The target is a bacterial thioesterase domain-containing protein. The site is a helical stretch near its N-terminus, together with neighbouring loops and the C-terminal tail, and the binder is a nanobody.

Target sequence: MTGLTREQTEEMKTSLFAPWVQDLNLTIEHAGADRAVVRMPFSERLTRVGGTVCGQAIMALADTSMVFLISGAFGEFRPMTTVTQTTSFMRAIAERDVIAEARLLKLGRTMAFGDVTIRADGEDAPAGHVSSTYAIIPQKG

Starting nanobody: QVQLQESGGGLVQAGGSLRLSCAASGSVTGLGIVTWYRQAPGKQREWVATMFKSGSTNYASSVEGRFTLSRDNAKNTVYLQMNSLKPEDTAVYYCNLIQKQKEYWGQGTQVTVSS

This is the structural model for those sequences.
Amino acid sequence: MTGLTREQTEEMKTSLFAPWVQDLNLTIEHAGADRAVVRMPFSERLTRVGGTVCGQAIMALADTSMVFLISGAFGEFRPMTTVTQTTSFMRAIAERDVIAEARLLKLGRTMAFGDVTIRADGEDAPAGHVSSTYAIIPQKG
Amino acid sequence: QVQLQESGGGLVQAGGSLRLSCAASGSVTGLGIVTWYRQAPGKQREWVATMFKSGSTNYASSVEGRFTLSRDNAKNTVYLQMNSLKPEDTAVYYCNLIQKQKEYWGQGTQVTVSS
């Protein structure tokens, strides 16, 4: 089975993602063949009116988690782009790290399908769910 | 600006060995993530192996145990040592570098393995 080490995911984080995504300080806790786990640490910068973690950060966490999910499945990064991302915000999260667990539903030659479960650290019940589709961009030589 | 130049391809008999080189020049501040791909006629380009900046490596299952990545940081060059070559390894081999959110490709080097 393929996958990525913690050290490899850290290099990808700094090499691939826009600086503001890097500013989320995400930790890729697991990036295996069909599953990825990513932690977004709590920060006051992520808090919106009402005291909860903003949905924009949660969506960015989910999208980034899919990149590591697919990259873990390949054992390397391939250029890819999000086609669809549908997020259901089911419960607010406040003053907690946010955990994204991405699972691969299907990996085809040109398309990948996955979902991401969002929860507050320390809670098993989901706070959100994301369905996502990615195109794997053909390489030109 | 970065340029990549592959070299070391050629014709070799099955069971033989070749070493490919991917040399980076220009505004290179150390090598980032370097990946070898290959493309046989009429086929899709396929992943071969990746070397990360730390030196860790991942290999496609079709080449694991036969191909080995190494590098010379002073020359900004990554090597792909290809042993126990098979006719199925015949392809143009391309080097790819990802560094600072940019992607660079070499022009490719032909490897032909005769039976």

All structures and mutation effects here come from computation, not experiment. Residues are numbered sequentially along each chain, not by an antibody scheme, and each variant is compared with the parent sequence, meaning the best design so far.

The first variant combines S56Q in CDR2 with I98V in CDR3. Ser56 hydrogen-bonds to target Gln8, while Ile98 rests against target Ser15, Leu16 and Phe77. Upon these mutations, the complex is predicted to form far less readily. No reliable binding geometry emerges, so the cause is uncertain: glutamine may be too long for the hydrogen bond, or valine too short for the hydrophobic patch.

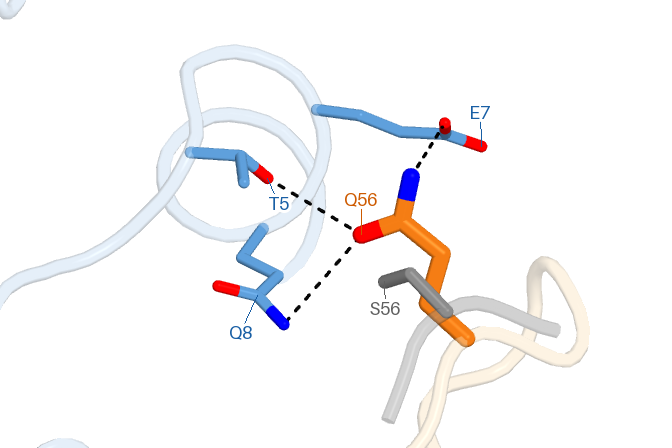
S56Q beside target Thr5, Glu7 and Gln8, with the old side chain gray, the new one orange and target residues blue. These views use one predicted model apiece and draw its polar contacts as dashes; some don't hold up in repeat predictions, and the text doesn't count them.

F52W enlarges a CDR2 ring that lies against Gln8, Glu11 and Met12 on the target helix. With this mutation, predicted affinity decreases. The nanobody cannot be placed with confidence, and one plausible reading is that the indole is too broad for the space phenylalanine occupies.

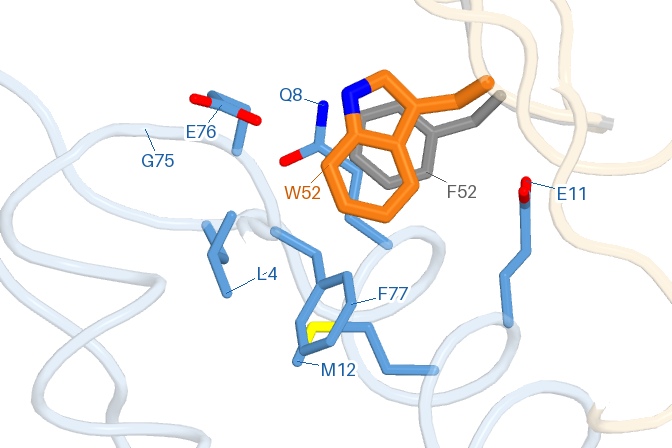
F52W among target Gln8, Glu11, Met12 and Phe77.

Next come K53P in CDR2 and Q101R in CDR3. Lys53 hydrogen-bonds through its backbone to target Glu11. Gln101 bonds to the backbone of target Thr14 and Phe17, and it both touches Ser15 and shares a main-chain hydrogen bond with it. Scoring the pair suggests better binding, and both mutations enter the parent sequence.

Pro53 now sits against Glu11. Arg101 keeps the main-chain bond and trades the other polar contacts for packing along target Leu16, Phe17 and Pro19, while binder Ile33 gains contact with Ser15. Proline may steady its loop, and arginine's long aliphatic stem may suit this nonpolar surface, but the two contributions can't be separated.

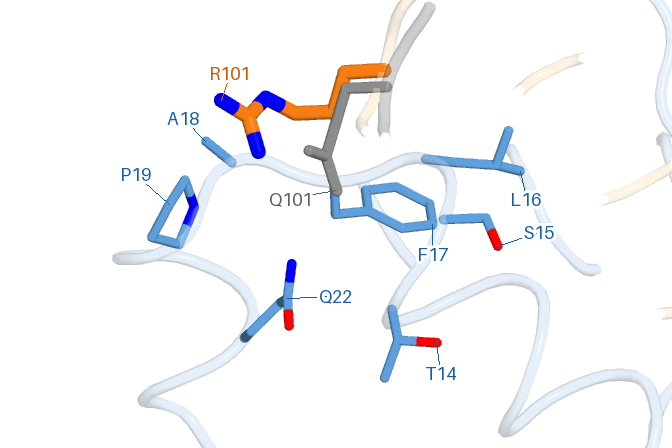
Q101R beside target Thr14, Ser15, Leu16, Phe17 and Pro19.

F52L and P53L put leucines in place of the ring on target Gln8, Glu11 and Met12 and the proline on Glu11. Upon this double mutation, the modelled complex forms far less readily. There is no dependable structure to inspect, though losing a flat aromatic face, a backbone restraint or both could loosen CDR2 from the helix.

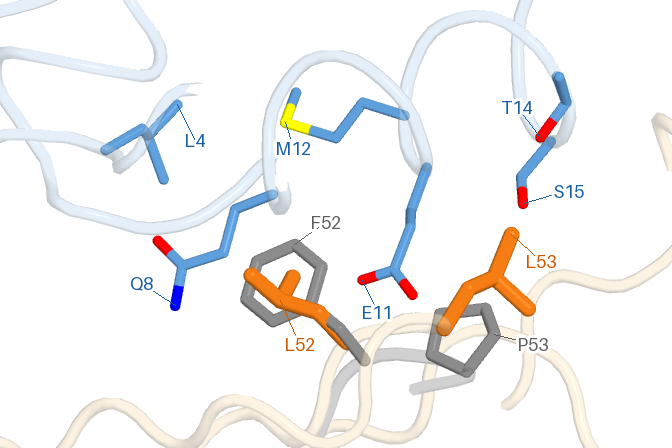
F52L and P53L overlaid on the parent's pose, near target Gln8, Glu11 and Met12.

S54R and Y59M are also in CDR2. Ser54 hydrogen-bonds to target Glu11 through both its side chain and its backbone, whereas Tyr59 has no persistent target contact. With both changes, affinity is expected to increase, and the pair is carried forward.

Arg54 retains the backbone bond, lies along target Glu7 and Glu11, and forms a salt bridge with Glu7. Met59 still makes no lasting contact, and binder Phe52 loses its contact with Glu11. A positive side chain beside two glutamates is an appealing explanation, although an indirect effect of Met59 remains possible.

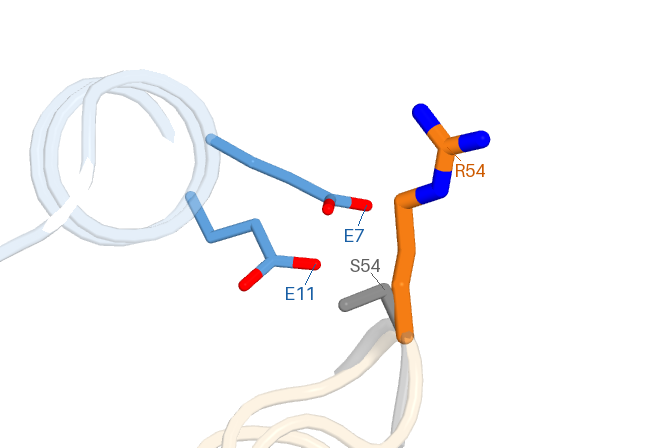
S54R with target Glu7 and Glu11.

In CDR3, K100R changes a lysine that only grazes target Ser15, and R101G removes the side chain covering target Leu16, Phe17 and Pro19. Scoring this variant suggests much poorer binding. Arg100 is as peripheral as the lysine was, and Gly101 keeps the main-chain bond to Ser15 but none of the packing. The lost packing, perhaps with added loop flexibility, is the likelier cause, though neither mutation is tested alone.

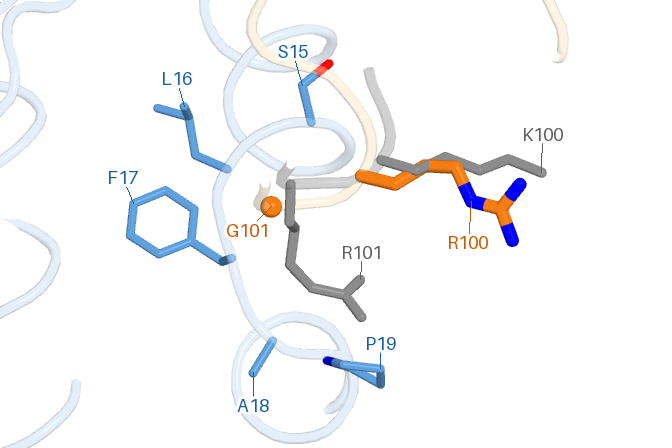
R101G and K100R beside target Ser15 through Pro19.

S56G and N58S shorten two CDR2 residues that hydrogen-bond to target Gln8, with Asn58 also reaching the backbone of target Gly75. Upon trimming both, the complex is predicted to form far less readily. The model settles on no convincing arrangement, possibly because this small polar network helps position CDR2 between the helix and the adjacent loop.

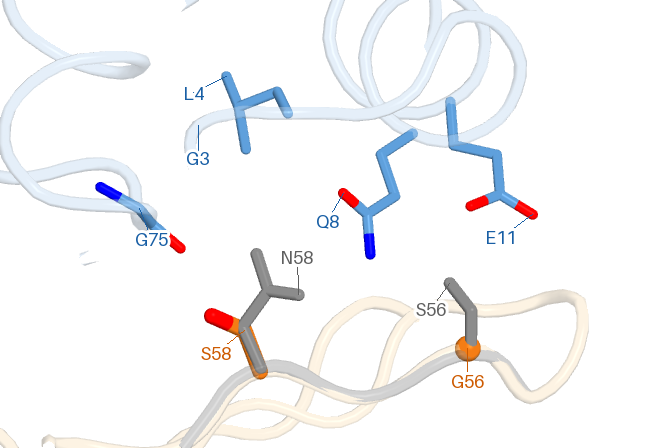
N58S and S56G overlaid on the parent's pose, near target Leu4, Gln8 and Gly75.

R54K replaces the arginine that contacts target Glu11 and pairs with Glu7. In this case, predicted affinity stays about the same, so the parent sequence keeps arginine. Lys54 preserves the backbone bond and the packing at Glu11 but no longer engages Glu7. That particular salt bridge therefore looks dispensable, and a long, positive side chain may be enough.

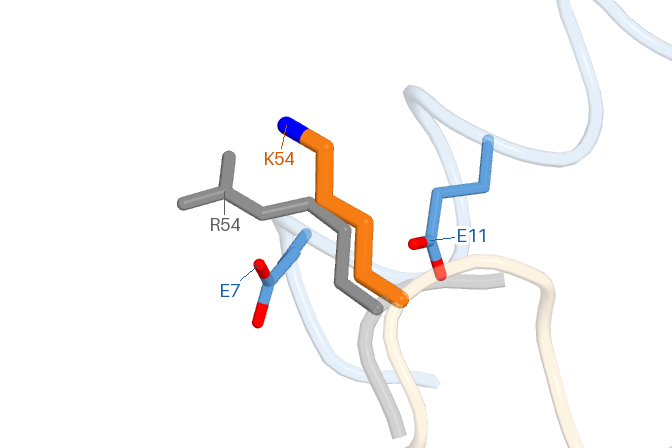
R54K with target Glu7 and Glu11.

R101F puts an aromatic ring where arginine runs along target Leu16, Phe17 and Pro19. Scoring this mutation suggests much weaker binding. Yet Phe101 keeps those contacts and the main-chain bond to Ser15, and even adds target Ala18, so the contacts don't explain the result. Arginine's charge or flexibility may matter in a way they fail to capture.

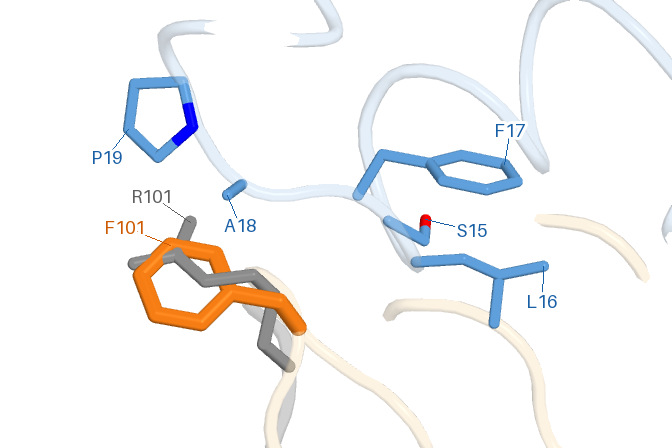
R101F beside target Ser15, Leu16, Phe17, Ala18 and Pro19.

I33Y and P53K change the CDR1 isoleucine lying on target Met12 and Ser15 and return the proline on Glu11 to lysine. Upon these mutations, the computed complex forms far less readily, with no trustworthy placement of the nanobody. Lysine was compatible with the starting interface, which casts suspicion on the bulky tyrosine, but losing proline may contribute too.

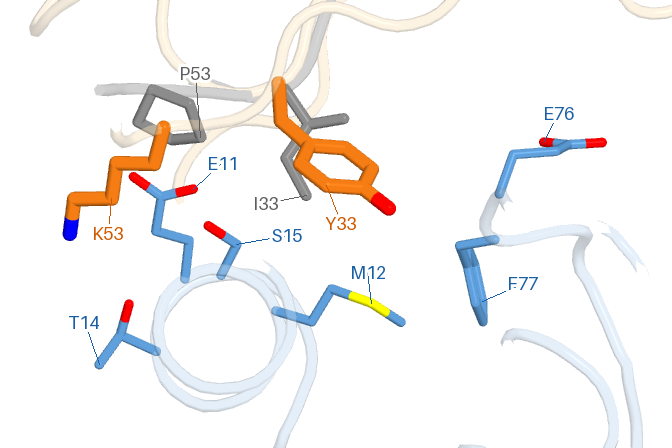
I33Y and P53K overlaid on the parent's pose, near target Glu11, Met12 and Ser15.

I33F is then paired with N58S, altering the contact with target Met12 and Ser15 as well as the bridge between target Gln8 and Gly75. With this pair, affinity is expected to fall sharply.

Phe33 touches more of the helix, adding Glu11 and Leu16, while Ser58 holds Gly75 but lets go of Gln8. Elsewhere, binder Ile98 loses target Leu16, binder Tyr37 loses target Gln139, and binder Arg101 loses its main-chain bond to Ser15. The larger ring may be nudging the nanobody out of position, although the shortened residue 58 could share the blame.

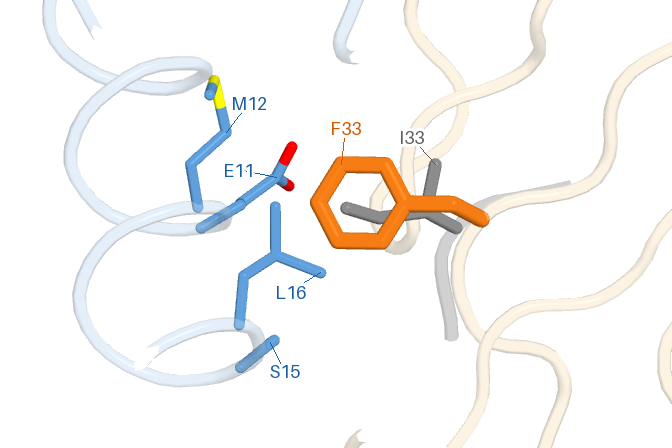
I33F against target Glu11, Met12, Ser15 and Leu16.

F52W returns alongside N58T. In the current parent sequence, Phe52 lies on target Gln8 and Met12, and Asn58 links Gln8 to Gly75. Scoring the combination suggests far poorer binding, and no clear binding mode is found. Tryptophan was already unfavorable alone in the starting design, and threonine may be unable to span both of asparagine's partners.

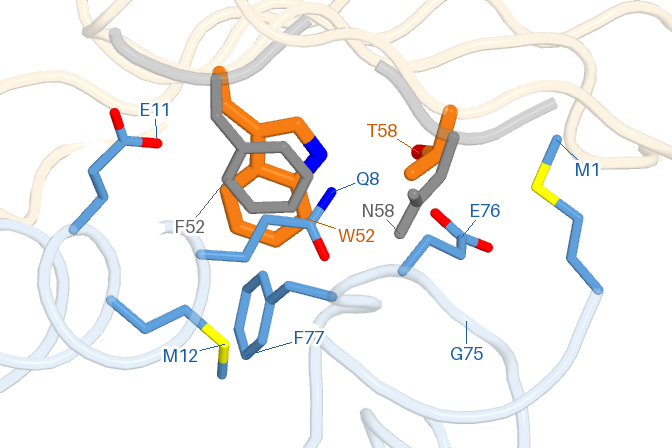
F52W and N58T near target Gln8, Met12, Gly75 and Phe77.

I33H and N58Y introduce rings at the isoleucine on target Met12 and Ser15 and at the asparagine between target Gln8 and Gly75. Upon these changes, the complex is predicted to form much less readily. The geometry is too uncertain to assign contacts. Histidine may be too polar or poorly shaped for the methionine surface, and tyrosine too large for the asparagine's niche.

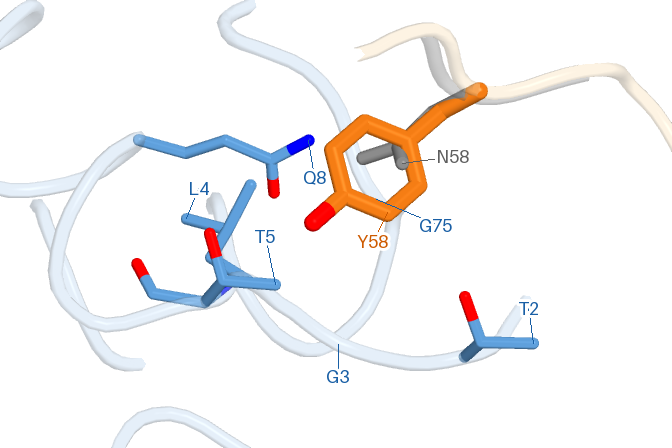
N58Y overlaid on the parent's pose, near target Leu4, Gln8 and Gly75.

E103M changes a CDR3 glutamate that only brushes target Pro79. With this mutation, predicted affinity increases, and Met103 joins the parent sequence. The methionine settles against the proline ring. Since it is the only mutation, the gain belongs to this position, probably because a flexible nonpolar chain suits proline's hydrocarbon surface better than a carboxylate does.

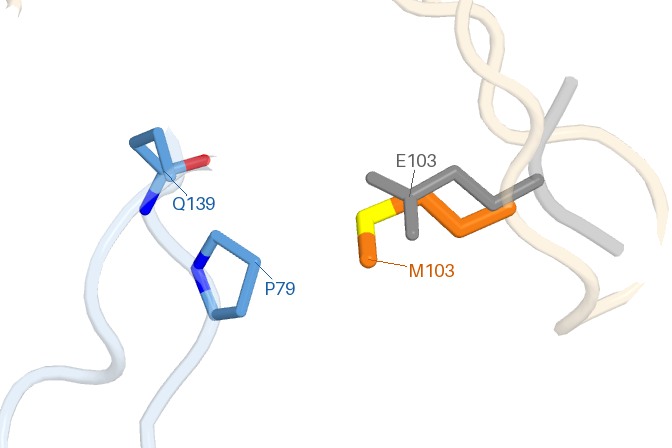
E103M with target Pro79 and Gln139.

F52M exchanges the ring on target Gln8 and Met12 for a flexible thioether chain. Scoring it suggests much poorer binding, and the model gives no well-defined complex. Hydrophobicity alone seems insufficient here. Taken with the tryptophan and leucine variants, this points to phenylalanine's particular size and flat shape.

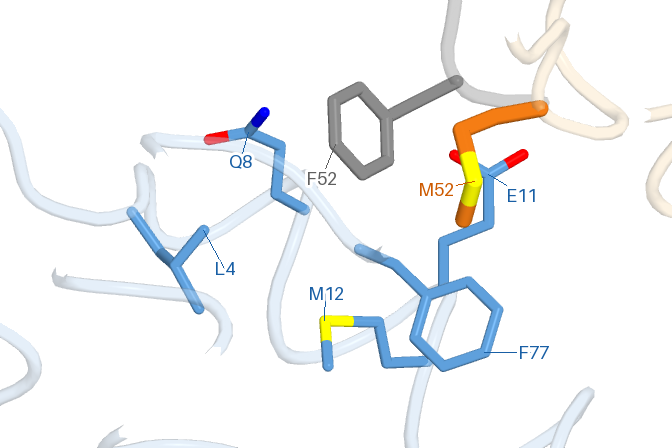
F52M among target Gln8, Glu11, Met12 and Phe77.

The best design overall carries K53P, S54R, Y59M, Q101R and E103M. It is predicted to bind far better than the starting nanobody, with moderate confidence in the modelled interface.

Final sequence: QVQLQESGGGLVQAGGSLRLSCAASGSVTGLGIVTWYRQAPGKQREWVATMFPRGSTNMASSVEGRFTLSRDNAKNTVYLQMNSLKPEDTAVYYCNLIQKRKMYWGQGTQVTVSS

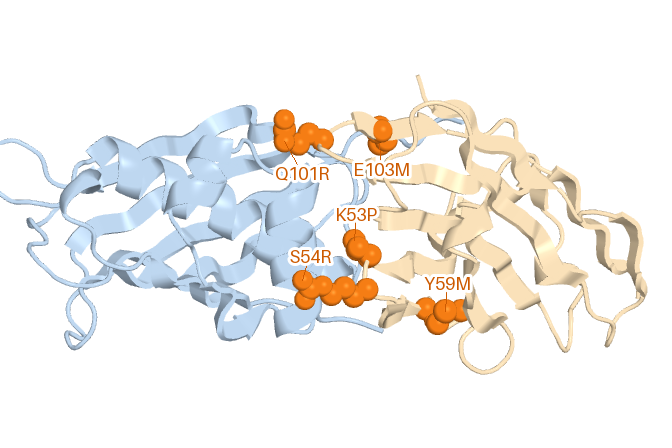
The whole final complex, with the target pale blue, the binder pale orange and side chains that differ from the start shown as orange spheres.

For this target, the predictions favor a closely fitted hydrophobic centre: binder Phe52 on target Gln8 and Met12, Ile33 on Met12 and Ser15, and Ile98 on Leu16 and Phe77. Beside it they favor the compact polar Ser56 and Asn58, which hydrogen-bond to target Gln8, with Asn58 also holding Gly75. The evidence is most direct for Phe52, since the others were changed only in pairs.

Around that centre, the preferred binder has proline at 53, arginine or lysine at 54 by target Glu11, arginine at 101 across target Leu16, Phe17 and Pro19, and methionine at 103 on target Pro79. Met59 comes along without a demonstrated role. The framework also contributes in the model, although these positions were never varied: Tyr37 and Trp47 meet target Glu76, Gln44 meets Arg109, and Tyr37, Arg45 and Trp105 gather around Gln139 in the tail.

The predictions argue against replacing Phe52, putting rings at 33, resizing the polar pair at 56 and 58, or using glycine or phenylalanine at 101. Be wary of adding bulk just to gain contacts, because phenylalanine at either 33 or 101 touches more of the target in variants that are predicted to bind much worse.